Antibody Fv variants against an Arc-like DNA binding domain-containing protein

The target is an Arc-like DNA binding domain-containing protein with the sequence: MSYLDTTELLQNQDTWKRSQVRLPNSLYQVVAKYAEDKSMSLNTAIIHLLDIGLVRETERIQSIRELKRALNEANAKMQALENQSE

The starting Fv, numbered sequentially along its heavy chain (HC) and light chain (LC), is: VH: EVQLLESGGGLVQPGGSLRLSCAASGFTFSRSMMSWVRQAPGKGLEWVSSIAMFGIPPYYADSVKGRFTISRDNSKNTLYLQMNSLRAEDTAVYYCARHILNLPRFYWYMPVWGQGTTVTVSS VL: QAVLTQPASLSASPGASASLTCTLRSGFSVGAYPIYWYQQKPGSPPQYLLRYDSDSDKQQGSGVPSRFSGSKDASANAGILLISGLQSEDEADYYCMILRFSREVFGGGTKLTVL

Predicted complex (target, then binder):
Amino acid sequence: MSYLDTTELLQNQDTWKRSQVRLPNSLYQVVAKYAEDKSMSLNTAIIHLLDIGLVRETERIQSIRELKRALNEANAKMQALENQSE
Amino acid sequence: EVQLLESGGGLVQPGGSLRLSCAASGFTFSRSMMSWVRQAPGKGLEWVSSIAMFGIPPYYADSVKGRFTISRDNSKNTLYLQMNSLRAEDTAVYYCARHILNLPRFYWYMPVWGQGTTVTVSS
Amino acid sequence: QAVLTQPASLSASPGASASLTCTLRSGFSVGAYPIYWYQQKPGSPPQYLLRYDSDSDKQQGSGVPSRFSGSKDASANAGILLISGLQSEDEADYYCMILRFSREVFGGGTKLTVL
């Protein structure tokens, strides 16, 4: 983890959107532990976990698109084979 | 106008180190996934490394994993590539590239390239 | 095994059209990926030309002439870059790319010669 990313976040907080969230206590404790282990603030830890989550979500969406296209191609191939074997 | 300017290339012996920089302007740097792409003399384009908007997670090609470290400083609008244990096969022009997140469709798009900086690894 | 395959070279006459192909390896469907195209002239960085996913989801690069266009050939599992009205300045290397899991995946490039 680069300390530079933490510094950038702190320098720009006056222009940031403020948002309130309520976290289940168990989730809060896990995220707070993550922050402590990484020597970062809770706010920075949340931002970093969201950064990871956004990347993973783009990958999941692409995987779903790949699966949908593969299914469509398999269905078309099955249809073509059925038409040939009459 | 969106601009990316790489610097820090040079001549270095095998086993040496270099740090590349990519200065960004004309866009919101912190909304971008950044990557390094290289091109060896007379060869095609090869992805090297990518980094998410706030620095996590980084990704590396197998050929550079463990030797190269990608990082970014969003307060300075700058992307970095620390290259250690350099080898002759790392000789290339290194480009930085930017992709932004399409929020309605949730994918990365709109690549912009830098001008490149040349790294030569030879005895 | 390369994910994206492009022919090494292609020749065409001034004023004609060139059709450059970018074929995806078995196991990858061209329908699942926007195809990005880049032009590179000797001594210069790659320049973004266009992205094609579908007729309703495509983008021309800034300042790129409309004679450059993208399409897909599903039966060949390939992205297509069509350059019409070829000019001598179109002589260049052309690369295709897909973005998968936050990394650029490139084809090997096609050298286009305008005779």

All structures and binding outcomes described here are computed predictions, not measurements.

The first design combines HC Y59Q in CDR-H2 with HC F106E in CDR-H3, and its predicted affinity is far lower than that of the starting baseline. In the baseline, HC Tyr59 rests on target Val55 and hydrogen bonds to Glu59, while HC Phe106 lies against target Leu54, Glu57, Thr58 and Ile61. The variant cannot be placed reliably. A carboxylate probably suits this partly hydrophobic, partly acidic patch poorly, although either substitution could be responsible.

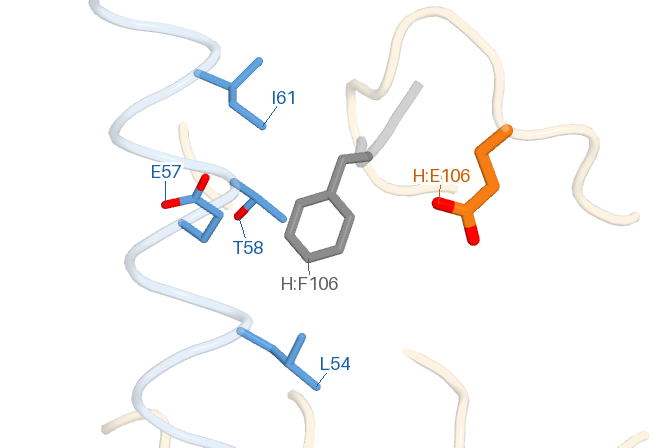
HC F106E overlaid on the baseline pose, with the old side chain gray, the new one orange and target Leu54, Glu57, Thr58 and Ile61 blue. Each close-up shows one of several predicted models, with close polar atoms joined by dashes; the text counts only contacts that most of the models share.

Pairing LC G31I in CDR-L1 with LC R100K in CDR-L3 is predicted to weaken binding greatly. The LC Gly31 backbone ordinarily hydrogen bonds to target Arg65 and Arg69, and LC Arg100 forms a salt bridge with target Glu66. No dependable complex emerges for the variant. A branched side chain may distort the loop at the glycine, and lysine offers fewer hydrogen bonds than arginine, but these effects cannot be separated.

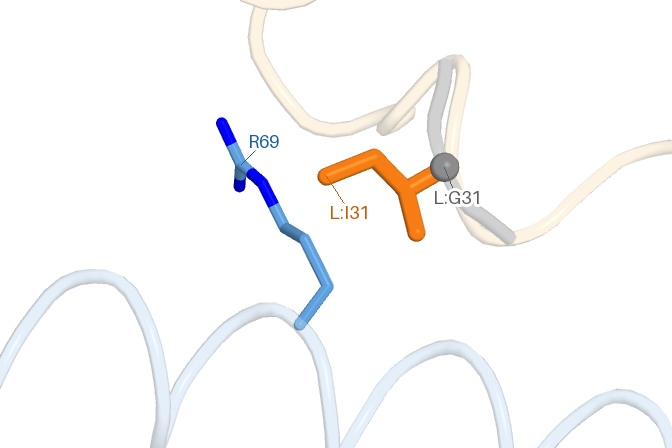
LC G31I beside target Arg69.

HC P57V in CDR-H2 and LC S29F in CDR-L1 together give a better predicted binder, which becomes the baseline. HC Val57 covers target Ile52 and Val55, as the proline does. LC Phe29 exchanges the serine's hydrogen bond to target Glu73 for packing along Arg69, Ala70 and Glu73. HC Met53 also gains packing against target Leu54, and HC Ile56 against target Asp51. Burying more helical surface plausibly helps, though neither substitution can be credited alone.

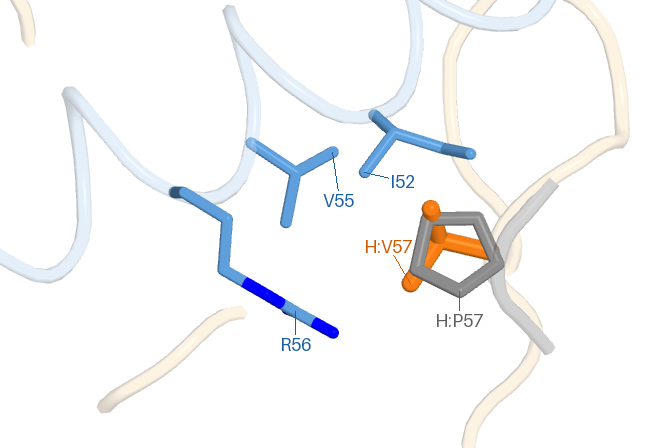
HC P57V with target Ile52, Val55 and Arg56.

With HC P58I in CDR-H2, the modelled interaction gets stronger, and the substitution is carried forward. Neither proline nor isoleucine here contacts the target consistently. Elsewhere, HC Ser30 comes to rest on target Asp14, while HC Tyr59 loses its packing against target Val55. The effect seems indirect, perhaps because removing the proline lets the loop settle differently.

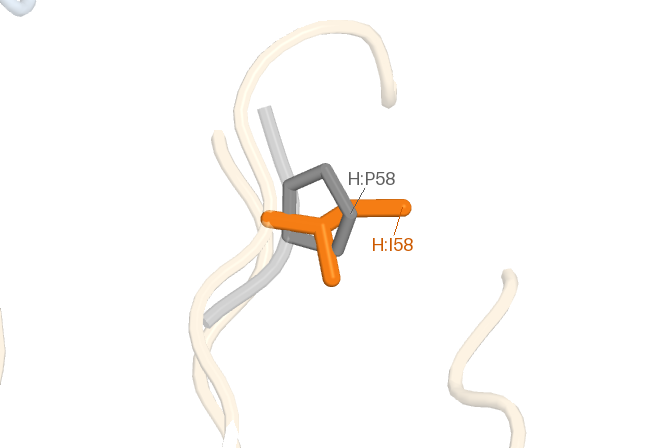
HC P58I, with the earlier binder overlaid on the new pose and no target residue near enough to draw.

HC M53G, in the same loop, lowers predicted affinity and is not kept. Glycine preserves the backbone hydrogen bond to target Asp51 but cannot replace the methionine's contact with Leu54, and HC Ser30 no longer packs against target Asp14. Lost hydrophobic burial and a more flexible loop are both plausible costs.

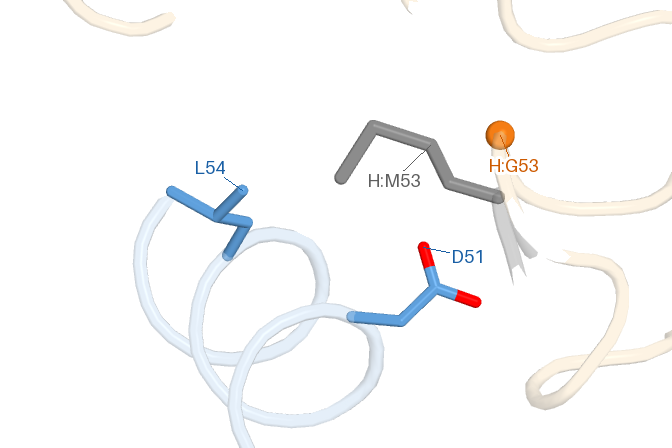
HC M53G with target Asp51 and Leu54.

A design carrying HC W108A in CDR-H3 and LC Y33E in CDR-L1 is a far poorer predicted binder. In the baseline, HC Trp108 covers target Thr58, and LC Tyr33 lies across target Gln62 and Glu66, hydrogen bonding to the latter. The variant's position on the target is uncertain. It lacks both aromatic side chains and would bring an acid close to target Glu66, and any of these changes may contribute.

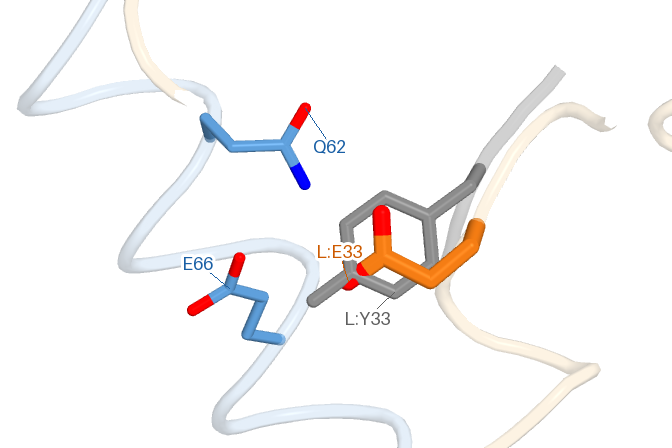
LC Y33E overlaid on the baseline pose, with target Gln62 and Glu66.

Predicted affinity is much lower when HC Y59H accompanies LC A32I in CDR-L1. HC Tyr59 hydrogen bonds to target Arg56 and Glu59 in the current baseline, whereas the shorter histidine only grazes Glu59. LC Ile32 keeps the alanine's packing against target Arg65, Glu66 and Arg69 and its backbone bond to Arg65, but loses the one to Gln62, which bonds to the CDR-L3 backbone instead. HC contacts with target Asp14 and between HC Met53 and target Leu54 also lapse, suggesting a disturbance beyond either site.

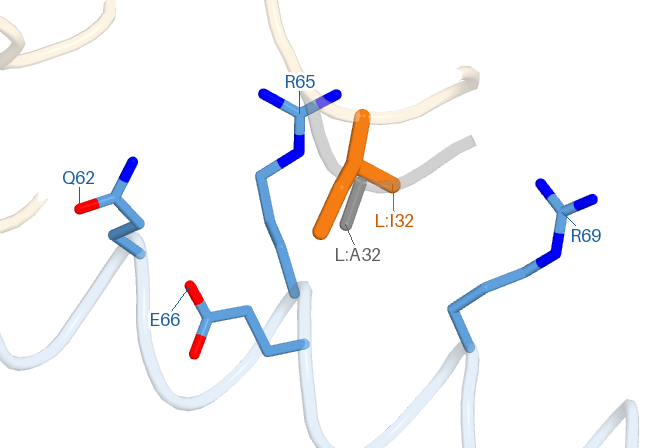
LC A32I with target Gln62, Arg65, Glu66 and Arg69.

LC P34E in CDR-L1 with LC F101K in CDR-L3 makes the modelled interaction much weaker. LC Pro34 only brushes target Arg65, and glutamate forms no lasting contact despite its complementary charge. LC Phe101 sits against target Glu59 and Gln62, whereas lysine scarcely reaches Glu59. The Fv shifts, losing the bonds from HC Ser30 to target Asp14 and LC Gly31 to target Arg65. Nearby opposite charges apparently do not make up for lost packing or loop shape.

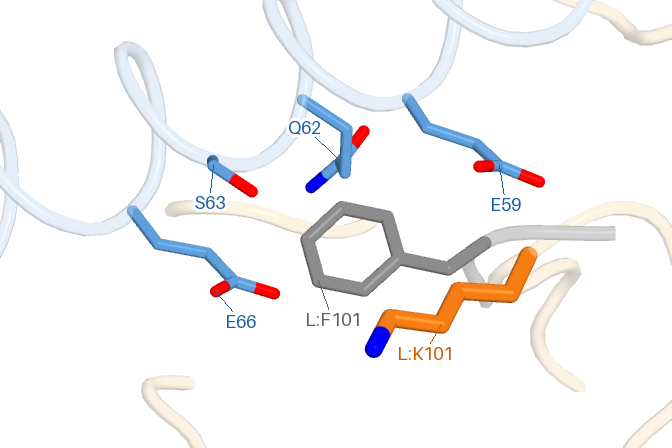
LC F101K with target Glu59, Gln62, Ser63 and Glu66.

HC I56L in CDR-H2 leaves predicted affinity about the same, and the baseline retains isoleucine. Both isomers fit against target His48, Asp51 and Ile52 and make a backbone hydrogen bond to Asp51, so the position of the branch seems to matter little.

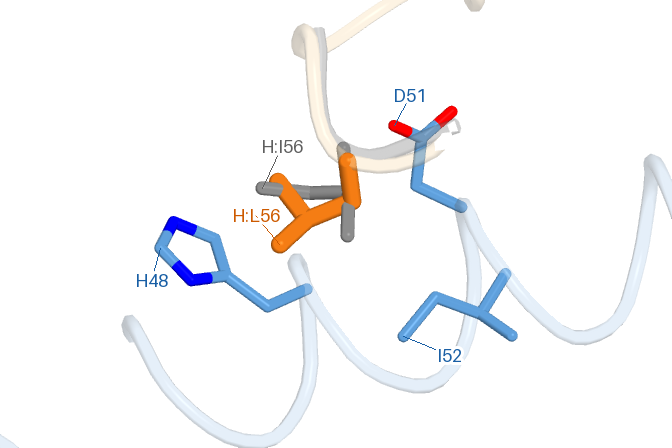
HC I56L with target His48, Asp51 and Ile52.

Combining HC S30Y in CDR-H1 with LC D53Q in CDR-L2 is predicted to weaken binding. HC Ser30 touches and hydrogen bonds to target Asp14, but the bulkier tyrosine finds no stable partner. LC Asp53 forms a salt bridge with target Arg65, while neutral glutamine merely skims Arg69. The Fv also moves, and LC Gly31 loses its bond to target Arg65. Either substitution could explain the decline.

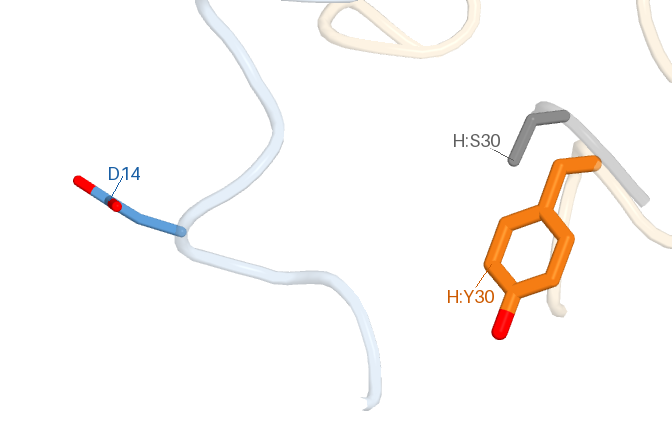
HC S30Y beside target Asp14.

LC R100K and LC S102G, both in CDR-L3, yield a much poorer predicted binder. Lysine maintains the salt bridge to target Glu66, and glycine gives up only the serine's marginal contacts with target Val55, Thr58 and Glu59. The pose nevertheless changes, and HC Ser30 disengages from target Asp14. The local contacts do not explain so large a loss. Both designs containing LC R100K fare badly, but neither isolates it.

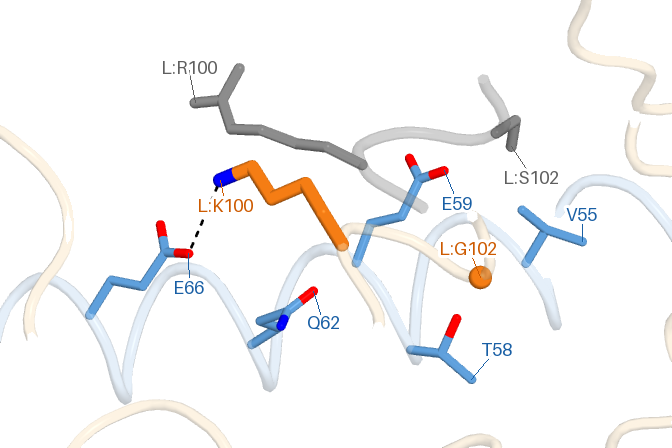
LC R100K and LC S102G with target Val55, Thr58, Glu59, Gln62 and Glu66.

The modelled interaction gets weaker with LC A32Q alone. Glutamine contacts target Glu66 and hydrogen bonds to its backbone, but forfeits the alanine's packing against Arg65 and Arg69 and backbone bonds to Gln62 and Arg65. Target Gln62 trades its contact with LC Tyr33 for bonds to the CDR-L3 backbone, and HC Arg105 approaches the like-charged target Arg65. A small residue probably lets CDR-L1 sit closer to the helix, consistent with the design containing LC A32I.

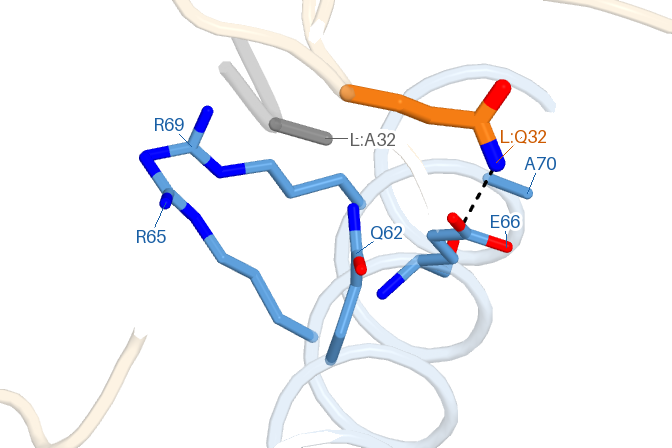
LC A32Q with target Gln62, Arg65, Glu66, Arg69 and Ala70.

HC A52S in CDR-H2 is predicted to strengthen binding and enters the baseline. Alanine makes only faint contact with target Asp51 and Val55, whereas serine hydrogen bonds to Asp51, which already engages the backbone of HC residues 53 to 56. The small hydroxyl likely extends this network, outweighing the loss of HC Ser30 packing against target Asp14.

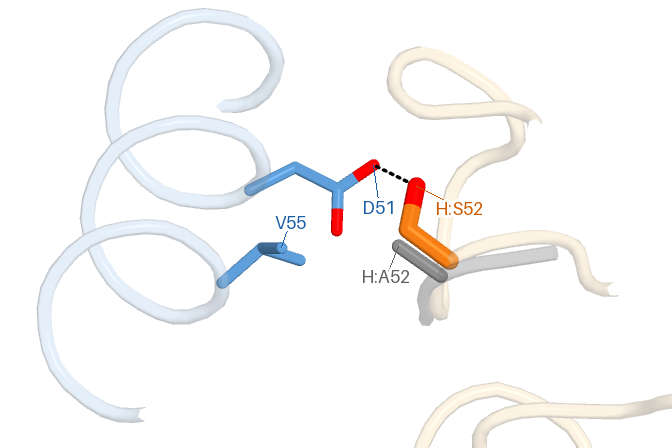
HC A52S with target Asp51 and Val55.

For LC F101G, predicted affinity is lower. Packing against target Glu59 and Gln62 dwindles to a slight contact with Glu59, and the salt bridge from LC Arg100 to target Glu66 disappears, although HC Trp108 gains a hydrogen bond to target Thr58. Together with the earlier lysine variant, this suggests that the ring supplies useful packing.

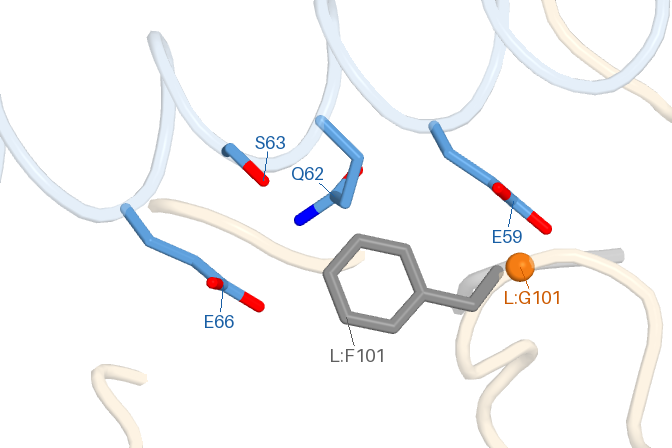
LC F101G with target Glu59, Gln62, Ser63 and Glu66.

HC F27I in CDR-H1 gives a comparable predicted binder and is not adopted. Phenylalanine hardly meets target Gln11 and isoleucine has no persistent contact, as befits a peripheral position.

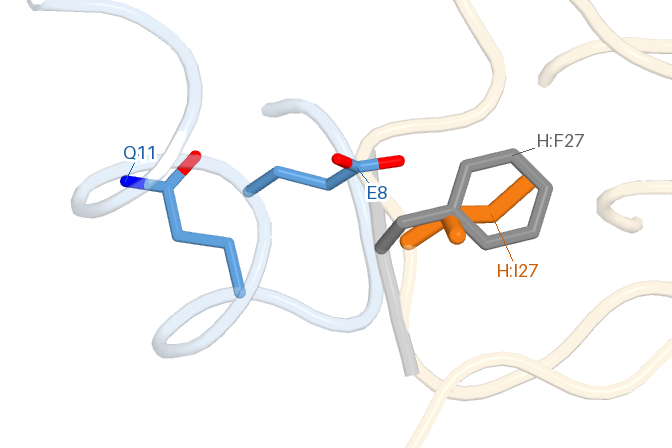
HC F27I with target Glu8 and Gln11.

With HC F54I in CDR-H2, the modelled interaction is essentially unchanged, and phenylalanine stays. Isoleucine reproduces both the packing against target Ile47 and Asp51 and the backbone bond to Asp51, so aromaticity appears dispensable here.

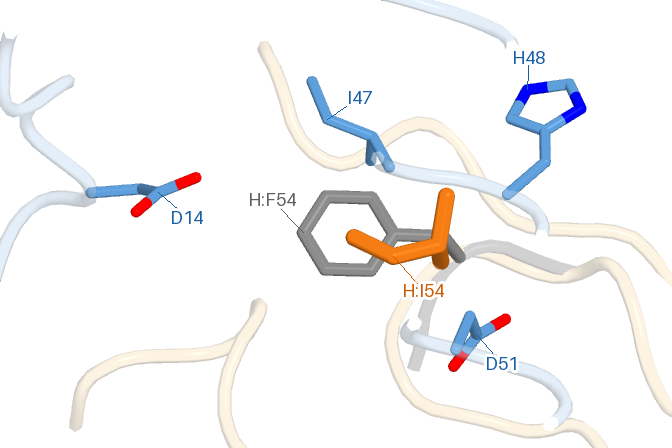
HC F54I with target Asp14, Ile47, His48 and Asp51.

The best design overall carries HC A52S, HC P57V, HC P58I and LC S29F. Its predicted affinity is far higher than that of the starting Fv, although its interface is modelled with only moderate confidence. Its sequence is: VH: EVQLLESGGGLVQPGGSLRLSCAASGFTFSRSMMSWVRQAPGKGLEWVSSISMFGIVIYYADSVKGRFTISRDNSKNTLYLQMNSLRAEDTAVYYCARHILNLPRFYWYMPVWGQGTTVTVSS VL: QAVLTQPASLSASPGASASLTCTLRSGFFVGAYPIYWYQQKPGSPPQYLLRYDSDSDKQQGSGVPSRFSGSKDASANAGILLISGLQSEDEADYYCMILRFSREVFGGGTKLTVL

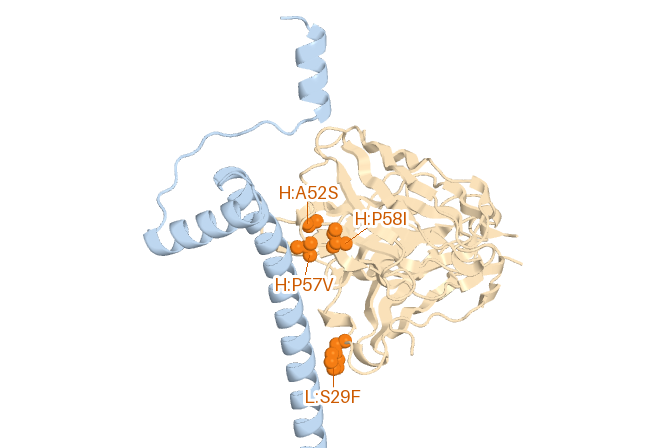
The final complex, with the target pale blue, the Fv pale orange and side chains that differ from the start as orange spheres.

The predictions favor a binder that follows the target's helical surface from Ile47 to Glu73. At one end, CDR-H2 surrounds target Asp51 with backbone hydrogen bonds and a small hydroxyl at HC 52, supported by hydrophobic side chains at HC 53, 54, 56 and 57. Isoleucine is preferred to proline at HC 58, and HC 54 and 56 each tolerate a hydrophobic replacement. Further along, the favored design has aromatic residues at HC 59, 106 and 108 and LC 29, 33 and 101, and small residues at LC 31 and 32. It also pairs LC Asp53 with target Arg65 and LC Arg100 with target Glu66. Of these latter positions, only LC 32 and 101 are tested singly, so the other preferences are less certain.

The predictions disfavor reducing packed side chains to glycine, enlarging LC Ala32 and, on the evidence of paired substitutions, exchanging interface aromatics for charged residues.